The surface this nanobody covers on its target, a DUF4286 domain-containing protein from Flavobacteriales, has two parts. One is a helical patch that mixes charged and hydrophobic side chains. The other is a strand and its adjoining loop, with backbone available for hydrogen bonding.

Target: MKYGQIFSYRLEFNSKEEYMEKWVKPYAEPIAKVSGLISKVWMSNHEDLYSSFYLWETKEDLDNFMNSPIVAELAQLPFVKDLNIVSIPVVNEASEITRGI

Starting nanobody: QVQLVESGGGSVQAGGSLRLSCAASGNASDIWQYGWFRQAPGKEREGVAALIRGLGLTYYADSVKGRFTVSLDNAKNTVYLQMNSLKPEDTALYYCAAAFEINLGKVLRPDAYSYWGQGTQVTVSA

Backbone model:
């Protein structure tokens, strides 16, 4: 069963330059290699709204990511605040209609 | 559809130790955030410790830091609170709490948690 996952947070910087350097550059390539990740959409207005949507092949793939050194590190970065993570099963029939899967 | 059942409470002399257990059932594999709370007579419920499944993160109230340890046996869906060097001020009804959502801004706040146990009494005599 596919899973959707939403990370929402604050960053204690508010520029695209720092977002790309301190957030995207260290983490995007390692995350892209995680087994079972179908896609990740990075979303930010580079001020006060930061979120990401992950699509996972299985709950086990999501669970393995959550246990990984990648997530442990990013959750403890001093500039990442108020991290909220929601993990929810995908509704396949509806999501296929709208090309979400 | 999560049920939480605490156990391990009791009476102990100051300086002693107790280990609380909280067994989760139902949709327990969907729990990501566990909390321990306590309420003494005439006081508000306060957060004591929290644990985030997966992230390897634990949190403690200042009043218990260094004395209490929260842990999870994921295979048994059971969270523990090891309480060492107990003081009379630790006397309270202790509650286990759980949430499906991770919210690192609210780990010790009751409003982050959707499921609650009935509580287990801890009494520490001087």
């Amino acid at each position: 069963m596919k899973y959707g996952q939403i990370f929402s947070y604050r960053l204690e910087f508010n520029s695209k330059e720092e977002y790309m350097e301190k957030w995207v550059k260290p983490y995007a390539e390692p995350i892209a290699k995680v087994s079972g990740l179908i896609s990740k959409v990075w979303m930010s207005n580079h001020e006060d709204l930061y979120s990401s949507f992950y699509l996972w092949e299985t709950k086990e793939d999501l669970d393995n990511f959550m246990n990984s050194p990648i997530v442990a590190e990013l959750a403890q970065l001093p500039f990442v605040k108020d991290l909220n993570i929601v993990s929810i099963p995908v509704v396949n029939e509806a999501s296929e209609i709208t090309r979400g899967i | 559809q999560v049920q939480l059942v605490e156990s391990g409470g009791g009476s102990v002399q100051a300086g002693g130790s107790l280990r609380l257990s909280c067994a989760a059932s139902g949709n327990a594999s969907d729990i990501w955030q566990y909390g321990w709370f306590r309420q003494a007579p005439g006081k508000e419920r306060e957060g004591v410790a929290a644990l985030i499944r997966g992230l390897g993160l634990t949190y403690y109230a200042d009043s218990v830091k260094g004395r209490f340890t929260v842990s999870l046996d994921n295979a048994k869906n059971t969270v523990y609170l090891q309480m060492n060097s107990l003081k009379p001020e630790d006397t309270a009804l202790y509650y286990c709490a759980a949430a499906f959502e991770i919210n690192l801004g609210k780990v010790l706040r009751p409003d982050a948690y959707s499921y609650w146990g009935q509580g287990t009494q801890v009494t520490v005599s001087a």

Numbering is sequential along each chain and follows no antibody scheme. The binder's CDR1 loop meets target Lys59, Asp63 and Met66, CDR2 rests on target Val71 and Gln76, and CDR3 runs along target Leu83 to Val86. All structures and effects here come from computation, with none measured by experiment.

## Variant 1

What happens when CDR3 takes E101V/G105R/R109E?

Result: The combination is expected to enhance affinity and becomes the running best. Val101 gives up glutamate's contacts with target Asn84 but stays against Val86. Arg105 packs against target Asp82, which glycine only grazed, and binder Leu55 gains target Ala75. Position 109 stays out of contact. Added packing may help, though no single substitution can be credited.

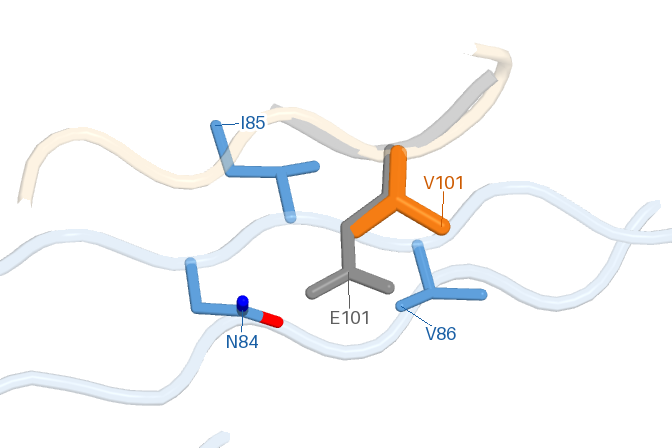
E101V beside target Asn84, Ile85 and Val86, with the old side chain gray, the new one orange and the target's residues blue. Each close-up shows one of several predicted models, with close polar atoms joined by dashes; the text follows the consensus of the predictions, so the two can differ.

## Variant 2

Does D111S/S114D, further along CDR3, matter?

Result: This pair is expected to enhance affinity and is carried forward. Neither position holds a target contact before or after. Binder Leu55 gains a backbone hydrogen bond with target Met66, so any benefit appears indirect.

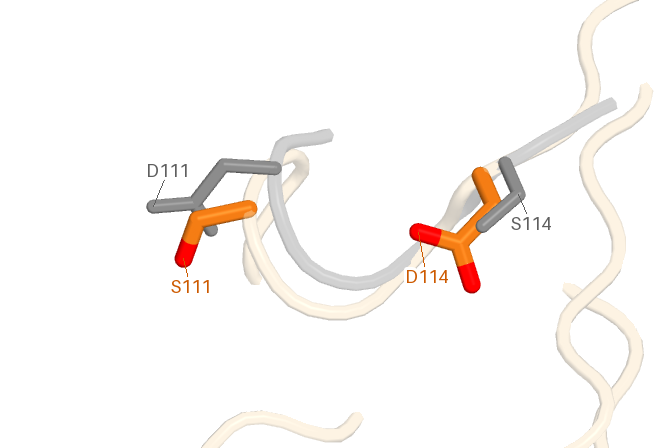
D111S/S114D, with no target residue near enough to draw.

## Variant 3

What does G54N do in CDR2?

Result: It is expected to reduce affinity. Where glycine only brushed the surface, asparagine packs and hydrogen-bonds with target Asn67. However, binder Trp32 loses target Leu62 and Asp63, and binder Ser29 loses target Lys59. The local gain may come at CDR1's expense.

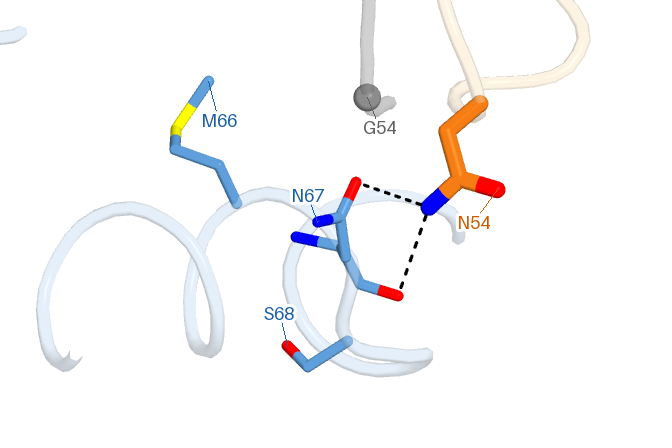
G54N with target Met66, Asn67 and Ser68.

## Variant 4

How does D30S/N103R, spanning CDR1 and CDR3, fare?

Result: A large reduction in affinity is expected. Ser30 cannot keep aspartate's salt bridge to target Lys59, which now lies near the like-charged binder Arg53. Position 103 remains marginal, while binder Ile102 loses its hydrogen bond to target Asn84. Lost charge pairing is a plausible cause.

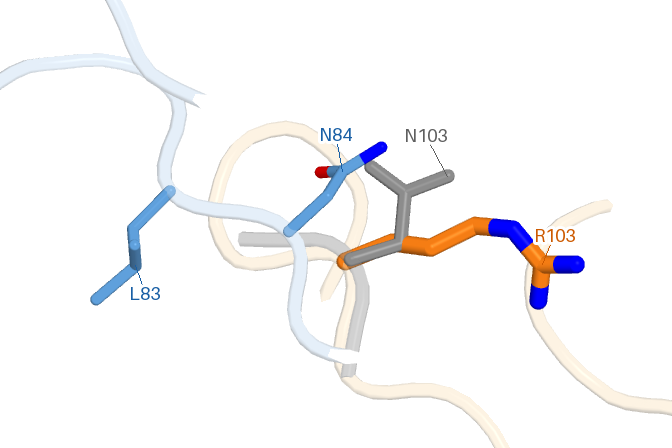
N103R beside target Leu83 and Asn84.

## Variant 5

What about L55M/L104M/R105Y, in CDR2 and CDR3?

Result: Together they are expected to reduce affinity sharply. All three positions keep their packing partners, although Met55 lacks leucine's backbone hydrogen bonds to target Met66 and Gln76. The contacts do not readily explain so large a loss.

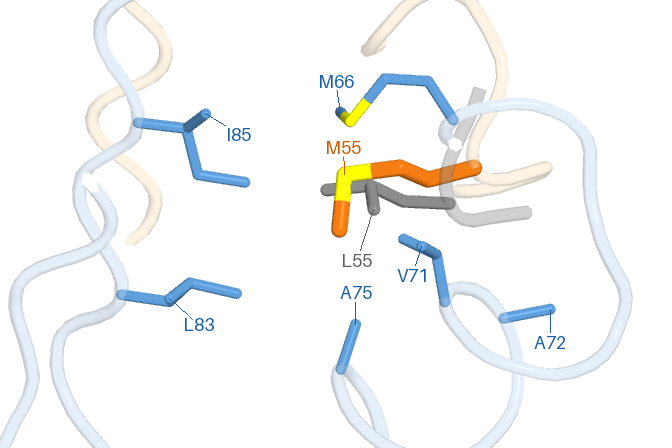
L55M among target Met66, Val71, Ala75 and Ile85.

## Variant 6

Where does D30N/V101Y/L104Q take the design?

Result: Expected affinity is greatly reduced. Tyr101 still lies against target Val86, and Gln104 adds contacts with target Asp82. Neutral Asn30, however, loses the salt bridge to target Lys59, and binder Ser29, Trp32 and Leu55 each shed a contact. The charge at position 30 is again a suspect.

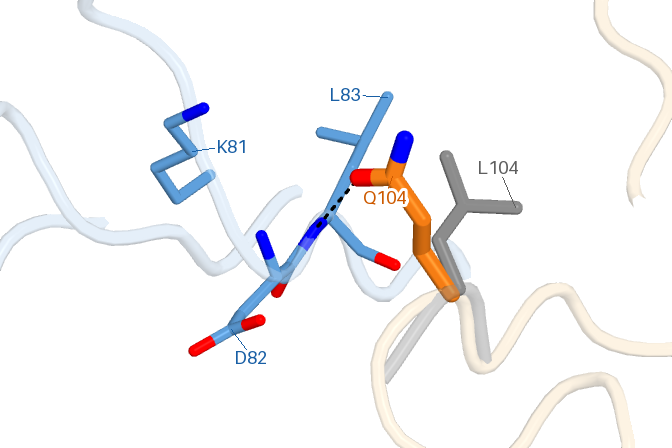
L104Q with target Lys81, Asp82 and Leu83.

## Variant 7

What follows from F100I alone, in CDR3?

Result: The substitution is expected to reduce affinity. Both side chains merely skim target Ile85, yet binder Ser29 and Leu55 lose contacts with the helical patch. Phenylalanine may support the arrangement of the binder's loops.

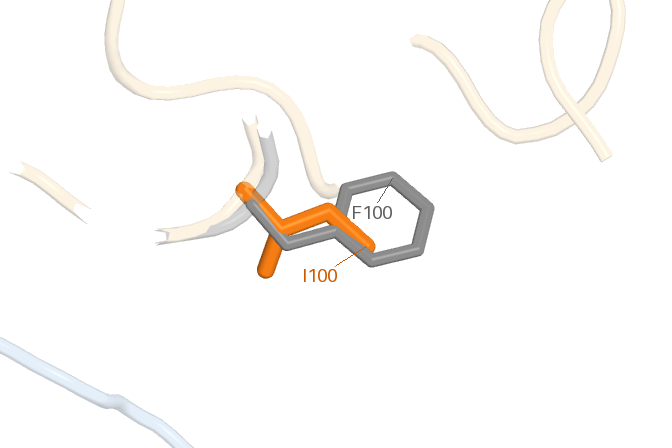
F100I, with no target residue within drawing range.

## Variant 8

How does CDR2 respond to L55P?

Result: Proline is expected to enhance affinity, making this the running best. It keeps leucine's packing against target Met66 and Val71, but gives up Ala75, Ile85 and the backbone hydrogen bonds. Contacts alone do not explain the gain. Proline's ring restricts the backbone and may hold the loop in a suitable shape.

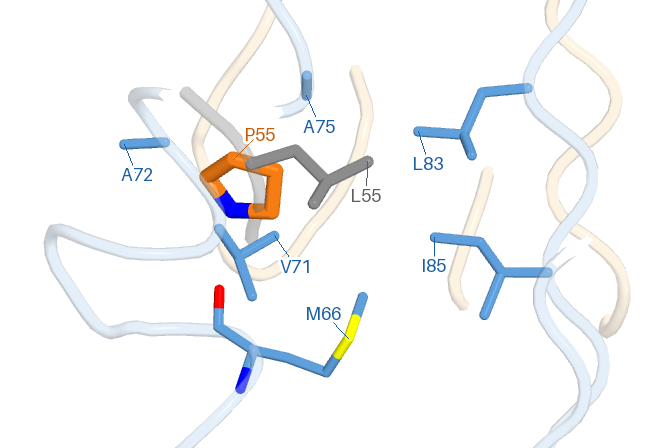
L55P among target Met66, Val71, Ala75 and Ile85.

## Variant 9

What if all three loops change, through W32Y/P55L/R105S?

Result: This set is expected to reduce affinity greatly. Tyr32 trades tryptophan's packing on target Leu62, Asp63 and Met66 for hydrogen bonds to Lys59 and Asp63 and contact with Ser87. Binder Asp30 loses its salt bridge, though binder Arg53 gains one with target Asp63. Ser105 retains target Asp82. Leu55 packs more widely but undoes a favorable substitution, so probably shares the blame.

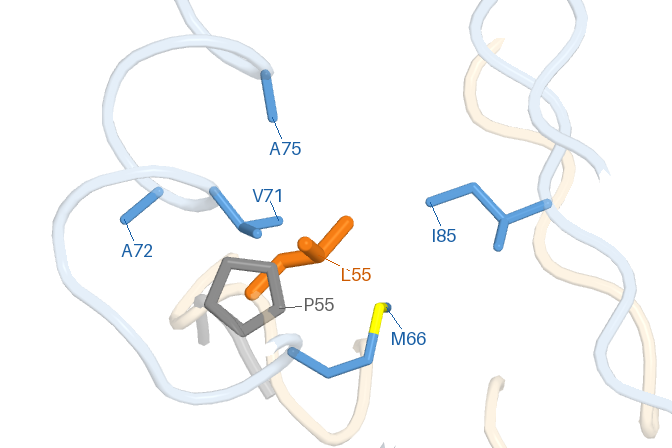
P55L near target Met66, Val71, Ala75 and Ile85.

## Variant 10

What is the effect of S29T in CDR1?

Result: Expected affinity is about unchanged, and the running best keeps serine. Both side chains offer a hydroxyl and hydrogen-bond to target Lys59, and the extra methyl seems to add nothing.

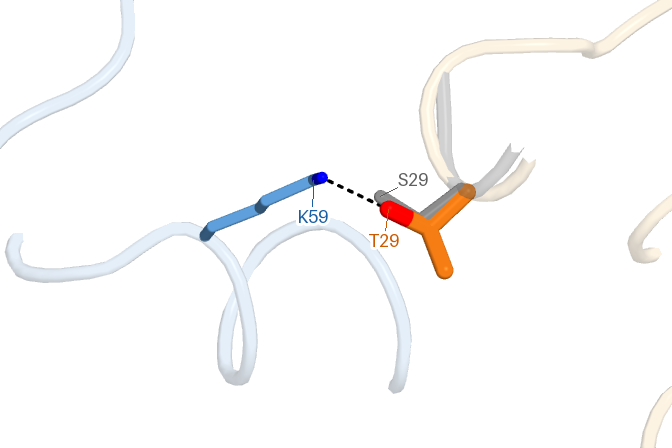
S29T beside target Lys59.

## Variant 11

What comes of I102M/R105H in CDR3?

Result: A steep reduction in affinity is expected. Ile102 had paired with the target strand at Ile85, and Arg105 had rested on target Asp82. The variant cannot be placed reliably on the target, so its contacts are unknown.

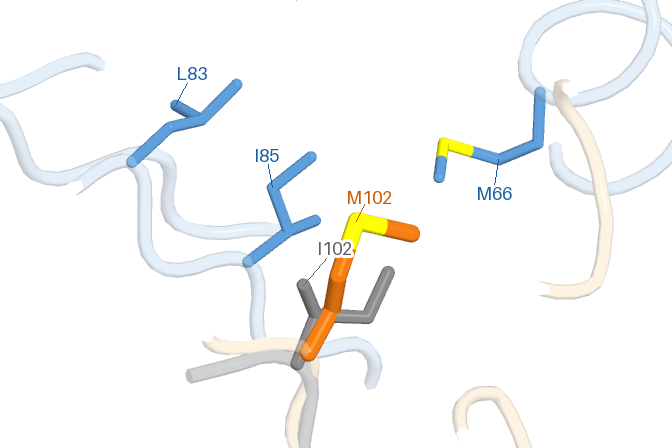
I102M with target Met66, Leu83 and Ile85.

## Variant 12

How does a charge in CDR2, P55E, play out?

Result: It is expected to reduce affinity strongly. Glutamate touches target Ala72 in place of Met66 and Val71, and binder Ser29 and Trp32 each lose a contact. A carboxylate probably suits this hydrophobic spot poorly.

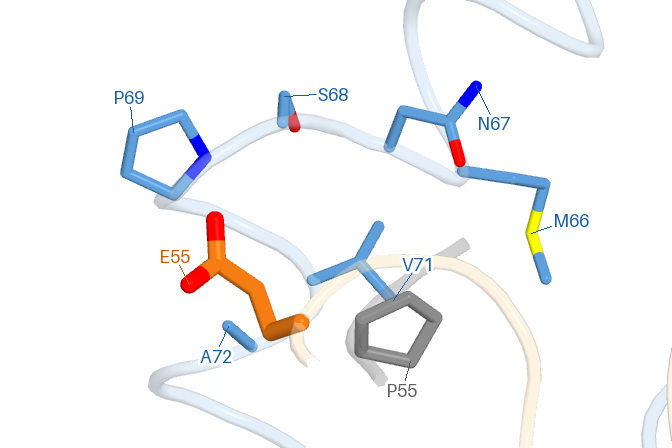
P55E near target Met66, Val71 and Ala72.

## Variant 13

What does W32V/G54E/N103D do across the three loops?

Result: Expected affinity is much reduced. No dependable binding arrangement emerges. Binder Gly54 and Asn103 had made only glancing contact, so removing Trp32's broad ring from the helical patch is a tempting explanation, but the added acids could also contribute.

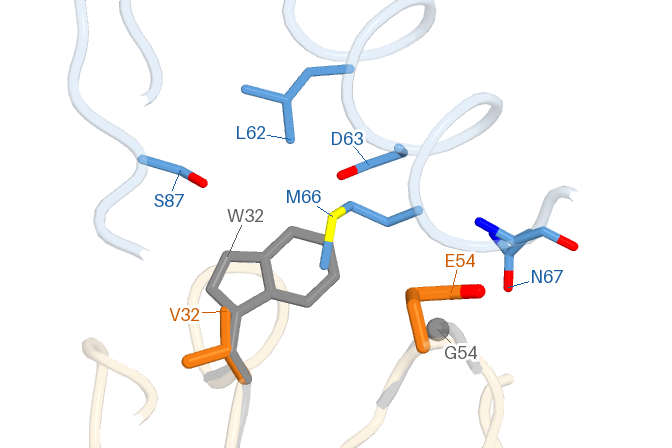
W32V/G54E laid onto the earlier design's pose, with target Leu62, Asp63, Met66 and Asn67.

## Variant 14

And W32R/I102L, in CDR1 and CDR3?

Result: The pair is expected to reduce affinity severely. It alters both the ring against target Leu62 and Met66 and the side chain against target Ile85. The modelled complex is too uncertain to show which matters more.

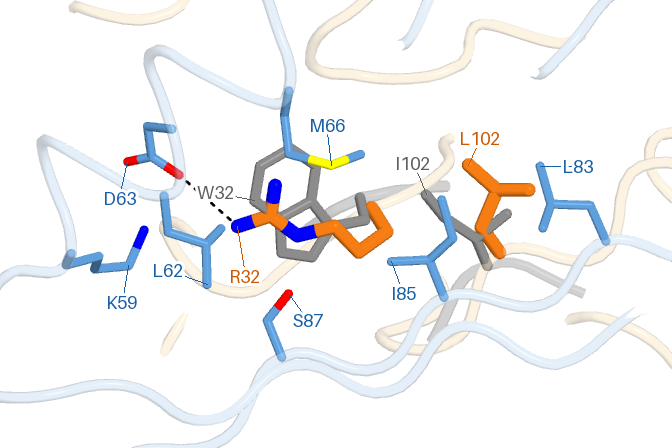
W32R/I102L with target Leu62, Asp63, Met66 and Ile85.

## Variant 15

What does P55V bring to CDR2?

Result: Valine is expected to reduce affinity. It keeps target Val71 and makes a backbone hydrogen bond with Met66, but loses proline's packing on that residue. Being nonpolar may be why it costs less than glutamate.

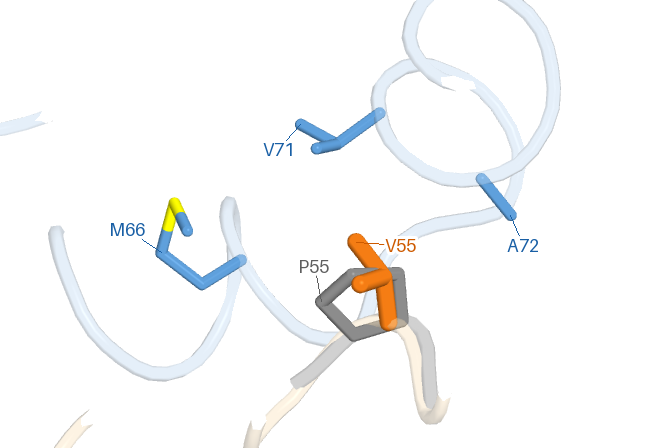
P55V beside target Met66, Val71 and Ala72.

## Variant 16

How does W32H/L57T/V101W, one substitution per loop, compare?

Result: A large reduction in affinity is expected. The original side chains packed against the target's helical patch and its Val86. With no trustworthy placement for the variant, lost packing cannot be told apart from crowding by Trp101.

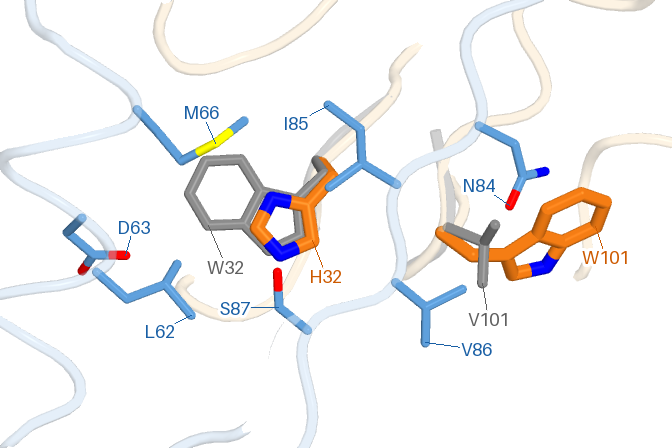
W32H/V101W laid onto the earlier design's pose, with target Leu62, Met66, Asn84 and Val86.

## Variant 17

Does R53V in CDR2 make a difference?

Result: It is expected to reduce affinity. Arginine only grazes target Asp63, and valine holds no contact. Binder Ser29 now bonds to target Lys59 through backbone. Longer-range attraction between arginine and the acid may be what is lost.

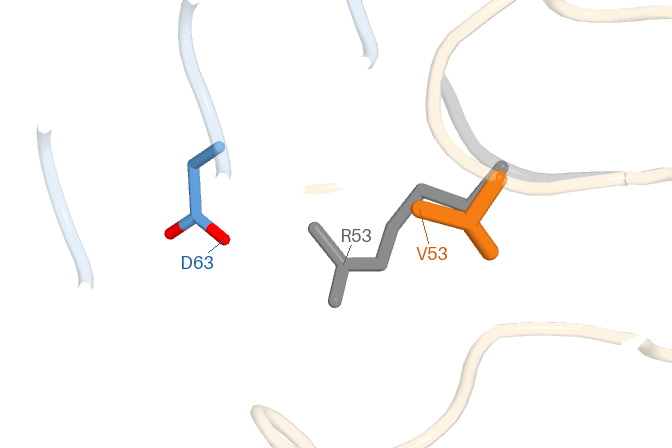
R53V near target Asp63.

## Variant 18

What happens with S29R in CDR1?

Result: Affinity is expected to stay about level, and serine is retained. Arginine loses the hydrogen bond and scarcely reaches target Lys59, which suggests that this bond is dispensable.

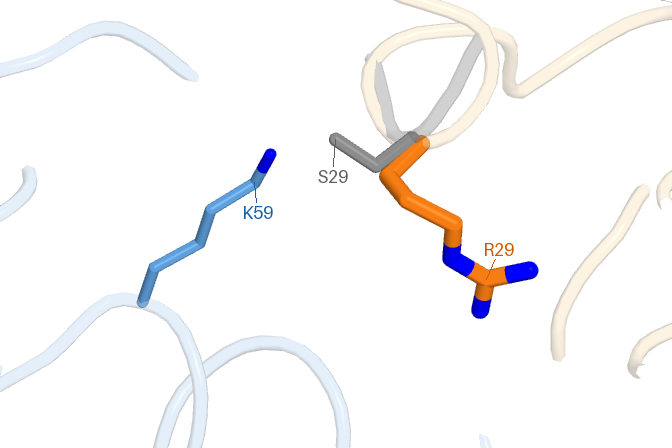
S29R beside target Lys59.

## Variant 19

What does D30Y/P55K/R105Y do across the three loops?

Result: The trio is expected to reduce affinity greatly. It removes the acid paired with target Lys59, puts a charge where proline met target Met66 and Val71, and replaces the arginine beside target Asp82. Any of these could contribute, and the new contacts cannot be modelled with confidence.

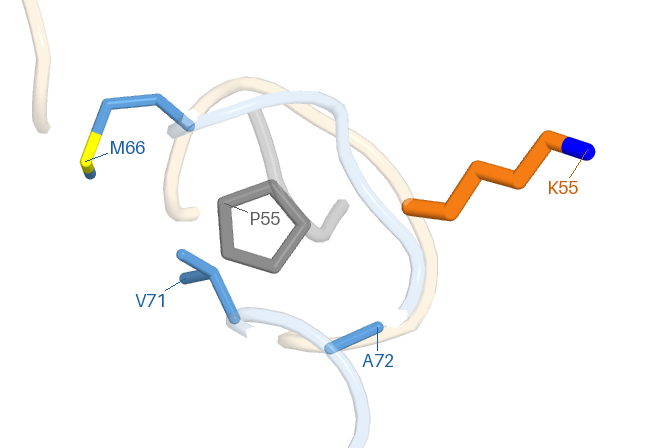
P55K laid onto the earlier design's pose, with target Met66, Val71 and Ala72.

## What the target wants

The overall best is variant 8, carrying L55P/E101V/G105R/R109E/D111S/S114D. Together these substitutions are expected to enhance affinity greatly over the start, and the interface is predicted with confidence.

Final nanobody: QVQLVESGGGSVQAGGSLRLSCAASGNASDIWQYGWFRQAPGKEREGVAALIRGPGLTYYADSVKGRFTVSLDNAKNTVYLQMNSLKPEDTALYYCAAAFVINLRKVLEPSAYDYWGQGTQVTVSA

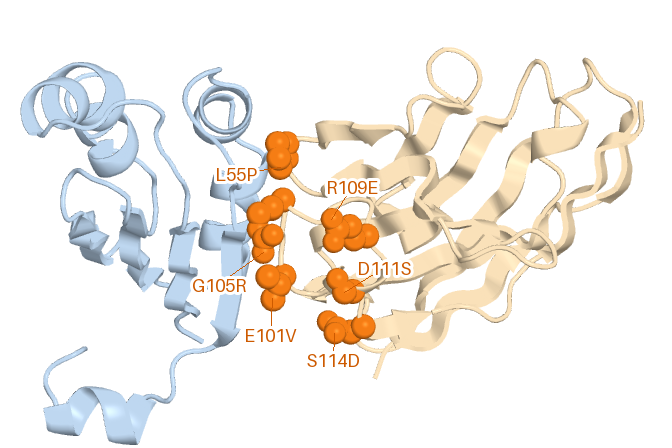
The final complex, with the target pale blue, the binder pale orange and side chains that differ from the start as orange spheres.

On the helical patch, the predictions favor an acid at binder position 30 facing target Lys59, tryptophan at 32 against target Leu62, Asp63 and Met66, and proline at 55 on target Met66 and Val71. Binder Leu57 covers target Gln76. Along the strand and loop, they favor nonpolar Val101, Ile102 and Leu104 in the binder, the last two pairing backbones with target Ile85 and Leu83, plus binder Arg105 beside target Asp82. Of these preferences, only proline is isolated by single substitutions.

Binder position 29 tolerates threonine or arginine, whereas Arg53, Gly54 and Phe100 appear worth keeping despite their slight contact. The predictions argue against charge at 55, against combinations that replace Asp30, Trp32 or Ile102, and against adding hydrogen bonds at the cost of packing on the helical patch.